# Shaping a nanobody against a bacterial HD-GYP domain protein

A tryptophan sits on a loop of this bacterial HD-GYP domain-containing protein, at a site that also includes a tyrosine, two arginines and a helix with an exposed aspartate. Our binder is a 115-residue nanobody aimed at that surface.

Target sequence: MGYPRGLKGQEIPLAARIFAVVDVYDALTSDRPYRKAWPKEKALAYLQEQGGKQLDPEVVAAFLRLIQEASEP

Starting nanobody: QVQLQESGGGLVQAGGSLRLSCAASGSVSDIDLVTWYRQAPGKQREWVATMFYSGSLRYASSVEGRFTLSRDNAKNTVYLQMNSLKPEDTAVYYCNLPWDGDEYWGQGTQVTVSS

This is the structural model for those sequences.
């Protein structure tokens, strides 16, 4: 790695934007004693809808691609 | 089965403060992921702020530094503290909770900021 990257002009670091997407997905798809997990497809649709709101739409798109690739044989 | 009730809205002068509450009841025992939205007359609903399960908080740029989320788990309630209010904050404020395979919305609470 060369120089540290400048973060000028960014409100939220990329790592935090990624974590937000993972946090929502994990929260929705994990069972709890008093709450059933969402079906994976419903959770992904929710993430897609939240792109441009509380979630970074480019991060959401990348996450969806990763989940699709992980599901393939 | 889950009910959300917003409260704390009202009429306030510019520069003033209000605290909104989103209380959850029914078959919910804690609040995992709560989002506030607002809708002004003639506009699309816009995202305001989110409390994530991890405890992380995010705010729309238009309200960051003025609005603060907090919660009281004993009351299953999330608060939105709104300081330095501006006329453009005038809207109906809604809270949203994805729970038990569905999304739940409250009925909304009116916030009106006069100049």
């Amino acid at each position: 790695m060369g120089y540290p990257r400048g973060l000028k002009g960014q409100e939220i670091p990329l790592a935090a934007r990624i974590f937000a997407v993972v946090d929502v997905y994990d929260a929705l798809t994990s069972d709890r004693p008093y709450r059933k997990a969402w079906p994976k497809e419903k959770a992904l649709a929710y993430l897609q809808e939240q792109g441009g709101k509380q979630l970074d739409p480019e991060v959401v798109a990348a996450f969806l691609r990763l989940i699709q690739e992980a599901s393939e044989p | 089965q889950v009910q959300l009730q917003e409260s704390g809205g009202g009429l306030v002068q510019a520069g003033g403060s209000l605290r909104l509450s989103c209380a959850a009841s029914g078959s919910v025992s804690d609040i995992d992921l709560v989002t506030w939205y607002r809708q002004a007359p003639g506009k699309q609903r816009e995202w305001v702020a989110t409390m994530f399960y991890s405890g992380s908080l995010r705010y729309a740029s238009s309200v960051e530094g003025r609005f603060t989320l907090s919660r009281d788990n004993a009351k299953n309630t999330v608060y939105l503290q709104m300081n330095s209010l501006k006329p453009e904050d005038t809207a109906v404020y809604y809270c949203n909770l994805p729970w038990d395979g569905d999304e739940y919305w409250g009925q909304g609470t009116q916030v009106t900021v006069s100049s």

All structures and binding effects here are computed, and only experiments could confirm them. Numbering runs sequentially along each chain, without an antibody scheme. Each mutant is built on and compared with the reference, the best design so far, and substitutions always belong to the nanobody.

## CDR1 and CDR2 along the loop and helix

Problem: Binder Ser29 touches target Tyr34, and binder Leu33 meets target Val24. Binder Tyr53 and Ser54 make backbone hydrogen bonds to target Asp23 and lie against its neighbors Ala27 and Phe19, respectively. What do Ser29Arg, Leu33Thr, Tyr53Gly and Ser54Tyr do together?

Solution: They bring a predicted loss, with no reliable binding pose. Removing two large side chains may strip away packing, but the four effects cannot be separated.

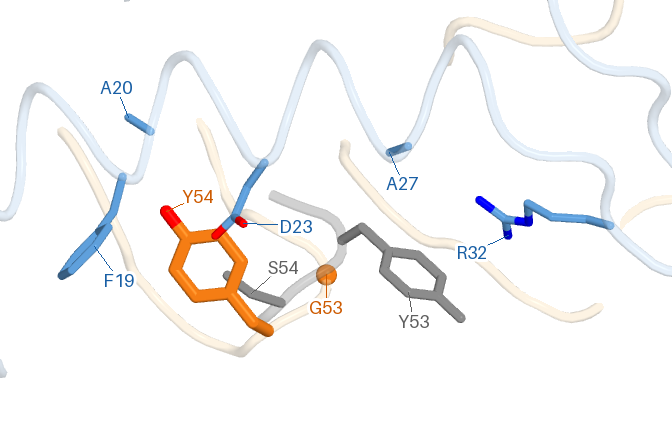
Ser54Tyr and Tyr53Gly near target Phe19, Asp23 and Ala27, with old side chains gray, new ones orange and target residues blue. Each close-up shows one of several predicted models, with close polar atoms joined by dashes; the text counts only contacts that most of the models share.

Problem: Binder Phe52 covers target Ala20, Val24, Gln54 and Leu55, while binder Asp30 touches target Tyr34 and binder Asp102 grazes target Trp38 and Lys42. What follows from Asp30Arg, Phe52Leu, Ser54Asn and Asp102Pro?

Solution: Predicted binding holds level, and the reference stays. The pose shifts: Leu52 keeps only target Ala20, the other new residues make little contact, and a salt bridge and several hydrogen bonds disappear. Fresh CDR1 contacts with target Tyr34 may compensate.

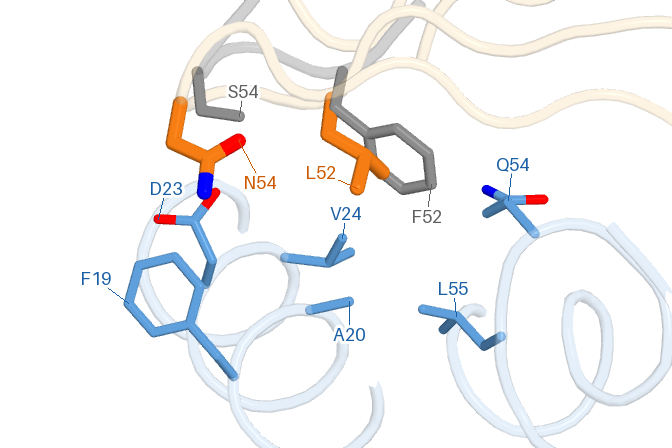
Phe52Leu and Ser54Asn beside target Ala20, Asp23 and Val24.

Problem: Binder Ser56 only brushes target Phe19. How does Ser56Phe fare?

Solution: No real change is predicted. The ring rests on target Ala20, apparently too small a contact to matter here.

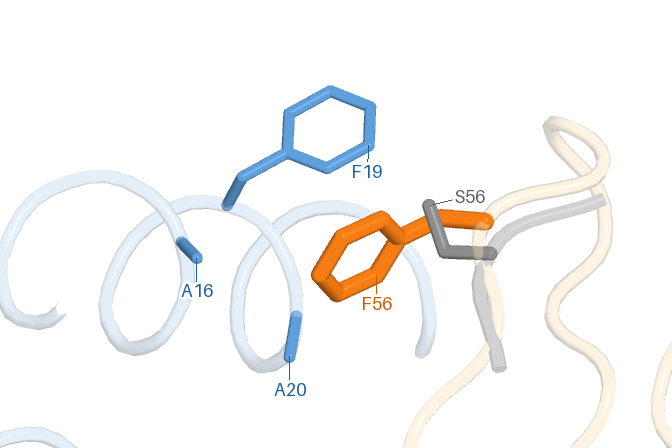
Ser56Phe near target Ala16, Phe19 and Ala20.

## CDR3 and CDR2 on either side of the site

Problem: In CDR3, binder Pro98 sits against target Leu28 and Trp38. What happens with Pro98Leu?

Solution: The result is a predicted loss, without a dependable pose. Proline restricts the backbone, and this design may need that restraint or lack room for leucine.

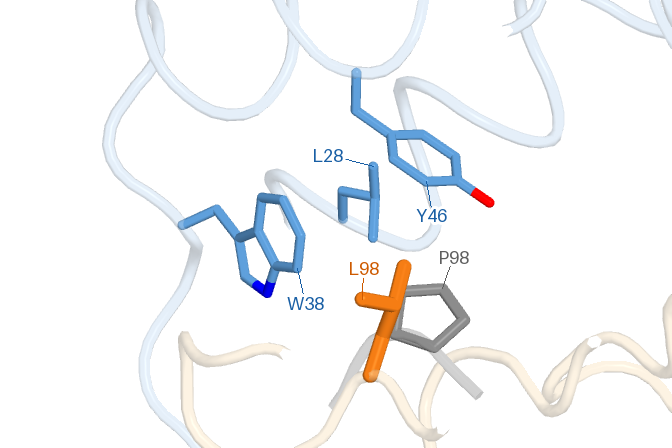
Pro98Leu beside target Leu28, Trp38 and Tyr46.

Problem: Binder Arg58 touches target Ile12 and hydrogen-bonds to the backbone of target Gln54. What does reversing its charge with Arg58Glu do?

Solution: A loss is predicted, and the pose becomes uncertain. Glutamate cannot donate that hydrogen bond, and nearby target Asp56 may repel it.

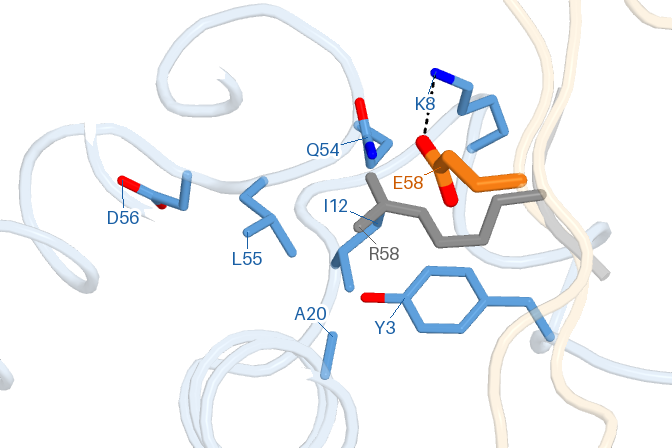
Arg58Glu near target Ile12, Gln54 and Asp56.

Problem: Binder Thr35 grazes target Gln54, which binder Thr50 and Phe52 contact more fully, and binder Tyr53 lies on target Ala27. How do Thr35Ser, Thr50Ile, Phe52Met and Tyr53Phe perform?

Solution: This mutant shows a predicted loss and no trustworthy pose. Three substitutions surround target Gln54, so disrupted packing there is plausible.

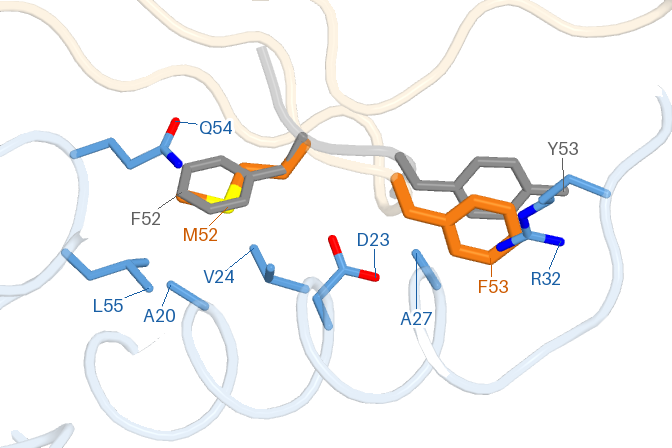
Phe52Met and Tyr53Phe near target Val24, Ala27 and Gln54.

Problem: Binder Tyr53 meets target Asp23 through its backbone and packs against target Ala27. What does Tyr53Phe do alone?

Solution: The prediction is essentially unchanged. Phe53 keeps both contacts and adds target Arg32, suggesting that the hydroxyl is dispensable.

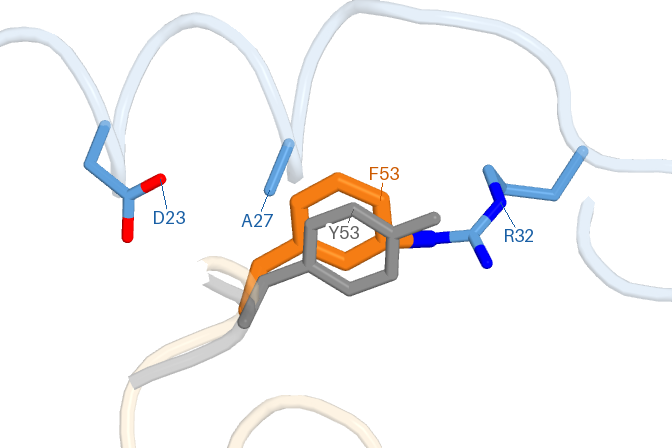
Tyr53Phe with target Asp23, Ala27 and Arg32.

## Charged residues and the edges of the interface

Problem: Binder Asp32 forms a salt bridge with target Arg35, and binder Glu103 lies on target Trp38 and Tyr46, close to the like-charged Glu49. Binder Ser29 and Pro98 touch the target's Tyr34 and Trp38, respectively. What comes of Ser29Asp, Asp32Glu, Pro98Leu and Glu103Gln?

Solution: Together they give a predicted loss, with no convincing pose. Pro98Leu alone does likewise, so the other three remain hard to judge.

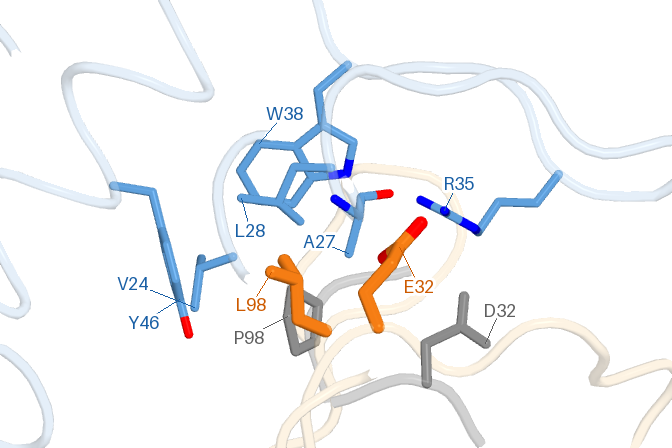
Pro98Leu and Asp32Glu, laid onto the earlier design's pose, near target Leu28, Arg35 and Trp38.

Problem: Binder Ser56 skims target Phe19, and binder Arg58 bonds to the backbone of target Gln54. What if Ser56Lys accompanies Arg58Glu?

Solution: The pair yields a predicted loss and an unresolved pose. A positive charge two positions away apparently cannot replace the arginine.

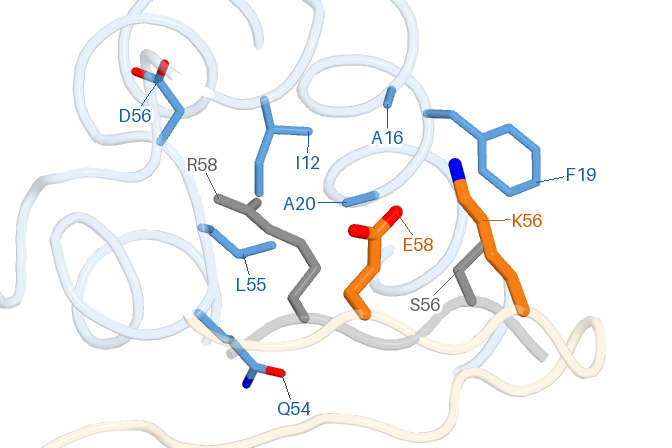
Arg58Glu and Ser56Lys near target Phe19, Gln54 and Asp56.

Problem: Binder Ser29 rests on target Tyr34, and binder Tyr53 on target Ala27. How does Ser29Ile combine with Tyr53Phe?

Solution: Neither gain nor loss is predicted. Ile29 finds no lasting contact, while Phe53 keeps its backbone bond and packs on target Asp23, Val24 and Ala27, much as tyrosine does.

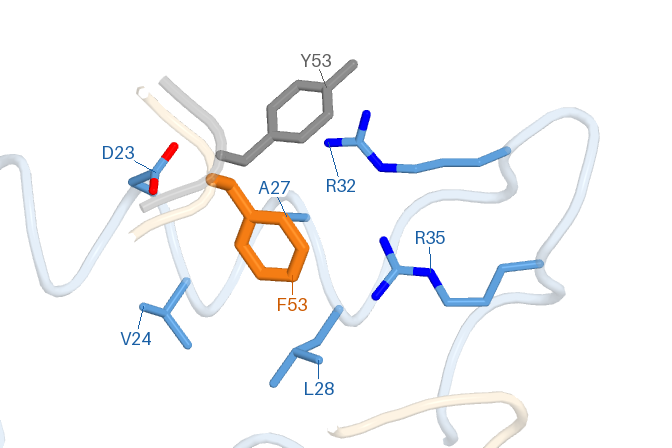
Tyr53Phe beside target Asp23, Val24 and Ala27.

Problem: Binder Glu103 is near target Glu49, and binder Ser56 hardly reaches target Phe19. What do Ser56Phe and Glu103Gln achieve?

Solution: Predicted binding stays about even. Gln103 trades likely repulsion for a hydrogen bond to target Glu49, but loses target Trp38. Phe56 merely grazes target Ala20 and binder Arg58 leaves target Ile12, so the changes may cancel.

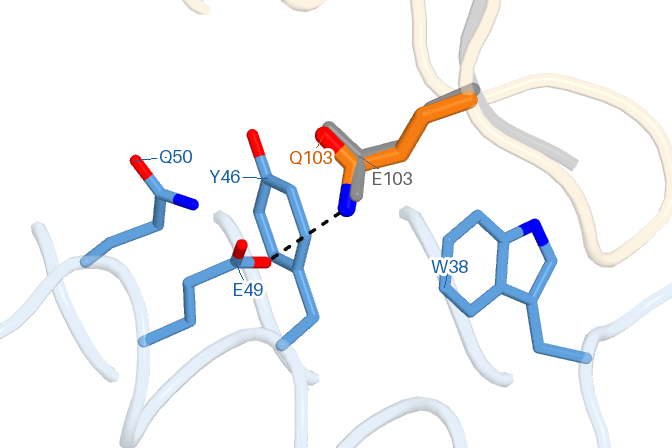
Glu103Gln near target Trp38, Tyr46 and Glu49.

## CDR2 between target Asp23 and Gln54

Problem: Binder Phe52 packs against target Gln54 with no side-chain polar group to offer. Binder Ser29, Asp32 and Glu103 adjoin target Tyr34, Arg35 and Glu49, respectively. What about Ser29Ile, Asp32Glu, Phe52Tyr and Glu103Gln?

Solution: A predicted gain makes this the new reference, with all four carried forward. Tyr52 still covers target Ala20 and Val24, and now hydrogen-bonds to both the backbone and side chain of target Gln54. Binder Glu32 pairs with target Arg32, Gln103 bonds to target Glu49, and Ile29 has no stable partner. The tyrosine's new bonds are an appealing explanation, though no mutant isolates them.

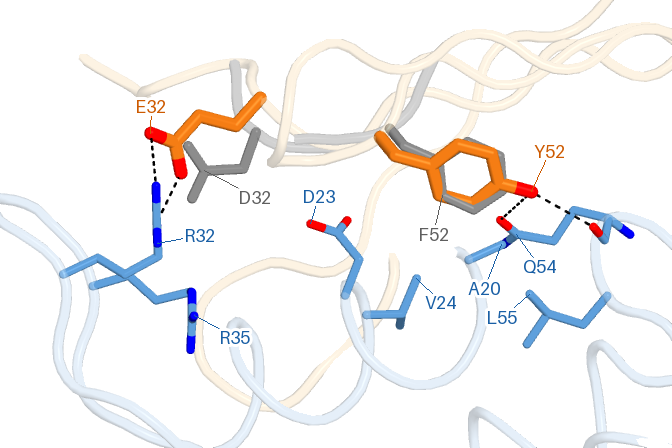
Phe52Tyr and Asp32Glu with target Val24, Arg32, Arg35 and Gln54.

Problem: Binder Tyr52 and Arg58 both hydrogen-bond to target Gln54. What is the effect of Tyr52Leu with Arg58Gln?

Solution: We get a predicted loss. Leu52 retains only target Ala20, and Gln58 makes glancing contacts. Binder Thr50 picks up a bond to target Gln54, probably too little to replace those removed.

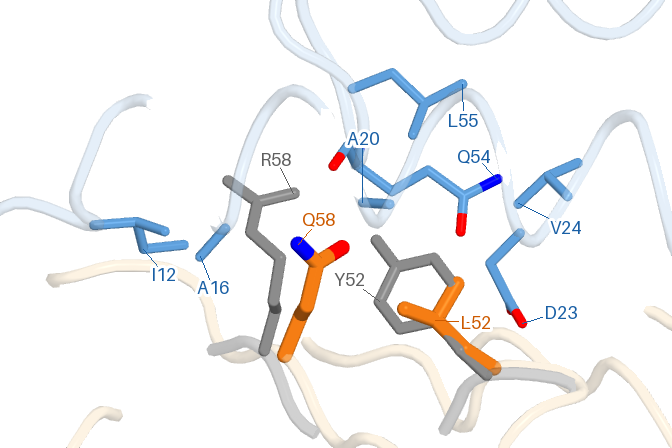
Tyr52Leu and Arg58Gln near target Ile12, Ala20 and Gln54.

Problem: Binder Tyr53 now packs on target Ala27 and Arg32, its backbone bonded to target Asp23. How does the larger ring of Tyr53Trp fare?

Solution: It produces a predicted loss. Trp53 keeps only target Ala27, both backbone bonds to target Asp23 vanish, and binder Tyr52 loses its bond to the target Gln54 backbone. The bulk probably displaces CDR2, despite an added salt bridge to target Arg35.

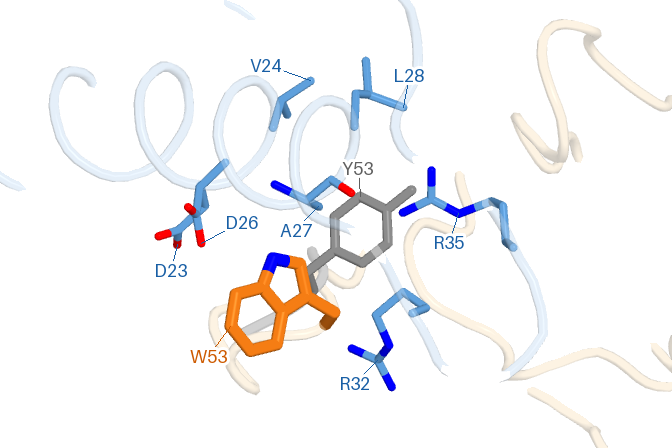
Tyr53Trp beside target Asp23, Ala27 and Arg32.

## The CDR2 turn and the CDR3 loop

Problem: Binder Ser56 still just brushes target Phe19, and binder Pro98 contacts target Leu28, Trp38 and Tyr46. What do Ser56Phe and Pro98Leu do on this reference?

Solution: The predicted gain is large, and both join the reference. Phe56 packs on target Ala16 and Phe19, and Leu98 on target Trp38 and Tyr46. Binder Ser54 adds a side-chain bond to target Asp23 and binder Ile29 reaches target Tyr34, although CDR3 gives up contacts with target Arg35 and Lys42.

On the starting design, these substitutions separately give no change and a predicted loss. Their hydrophobic packing may depend on each other or on the four substitutions already adopted.

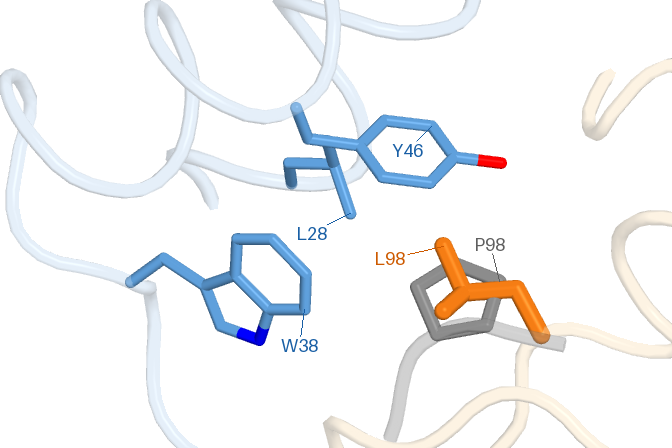
Pro98Leu with target Leu28, Trp38 and Tyr46.

Problem: Binder Ser54 holds target Asp23 through both backbone and side chain. What does Ser54His change?

Solution: The outcome is a predicted loss. His54 keeps a side-chain bond but loses the backbone one, even as contacts with target Ala20 and Arg35 appear elsewhere. Serine's small size probably lets both bonds form.

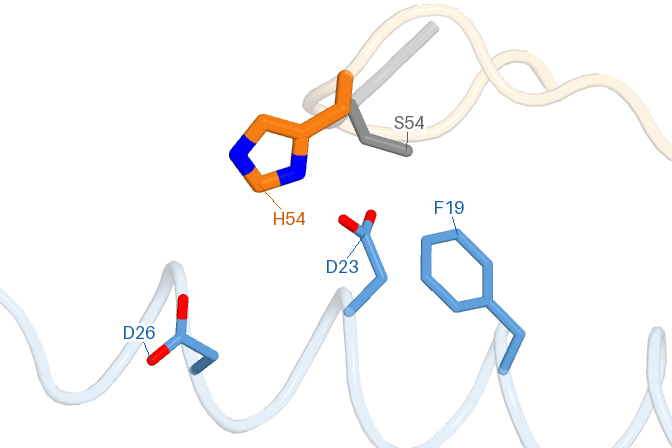
Ser54His near target Phe19, Asp23 and Asp26.

Problem: Binder Tyr53 spans target Val24, Ala27 and Arg32. What happens when Tyr53Ser keeps a hydroxyl but removes the ring?

Solution: A large loss is predicted, with no credible pose. Alongside the phenylalanine and tryptophan results, this suggests that a single aromatic ring fits best.

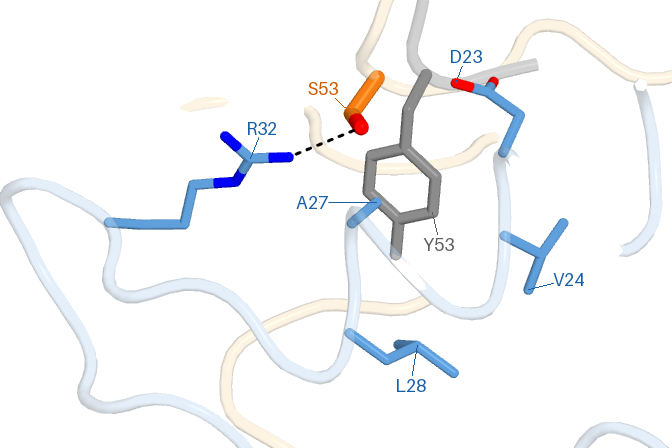
Tyr53Ser near target Val24, Ala27 and Arg32.

Problem: Binder Gly101 makes only faint contact with target Arg35, Trp38 and Lys42. What does Gly101Thr do?

Solution: It delivers a predicted gain and is kept. Thr101 itself only skims target Trp38 and Lys42, but binder Asp100 gains a backbone hydrogen bond to target Trp38. Replacing flexible glycine may steady the loop.

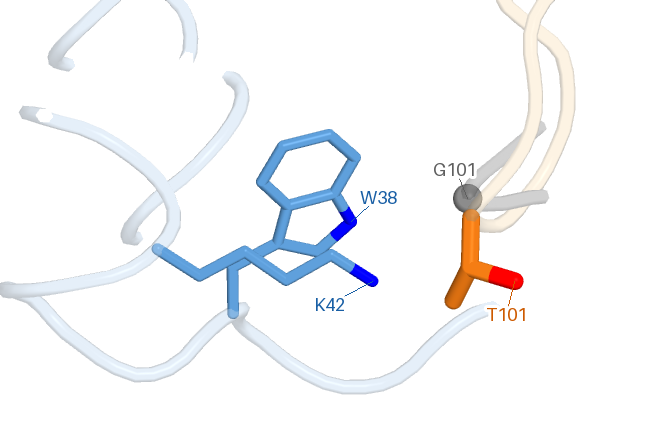
Gly101Thr beside target Trp38 and Lys42.

## The whole interface

The best design carries Ser29Ile, Asp32Glu, Phe52Tyr, Ser56Phe, Pro98Leu, Gly101Thr and Glu103Gln. It shows a large predicted gain over the start, with a confidently modelled interface.

Final nanobody: QVQLQESGGGLVQAGGSLRLSCAASGSVIDIELVTWYRQAPGKQREWVATMYYSGFLRYASSVEGRFTLSRDNAKNTVYLQMNSLKPEDTAVYYCNLLWDTDQYWGQGTQVTVSS

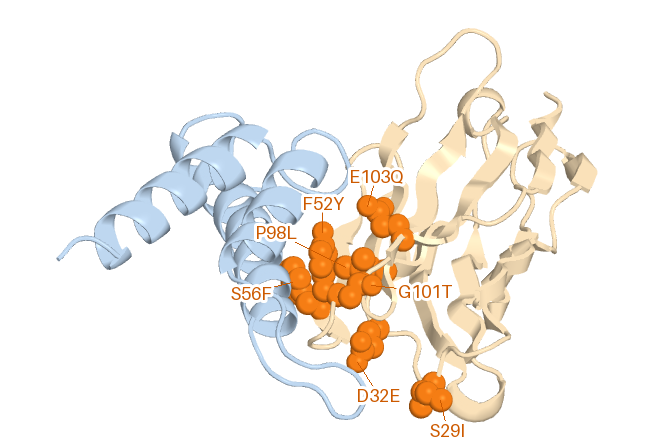
The final complex, with the target pale blue, the nanobody pale orange and side chains that differ from the start as orange spheres.

In CDR2, the predictions favor tyrosine at 52, covering target Ala20 and Val24 while bonding to target Gln54, and arginine at 58 for that same glutamine's backbone. They favor a single aromatic ring at 53 and a small serine at 54, which together hold target Asp23.

In the final background, they also favor phenylalanine at 56 against target Ala16 and Phe19, paired with leucine at 98 against target Trp38 and Tyr46, plus threonine at 101. Binder Ile29, Glu32 and Gln103 complement target Tyr34, Arg32 and Glu49, though their individual worth is unresolved.

The predictions argue against a negative charge at binder position 58, a tiny or oversized side chain at 53, histidine at 54, and leucine at 98 without its accompanying substitutions.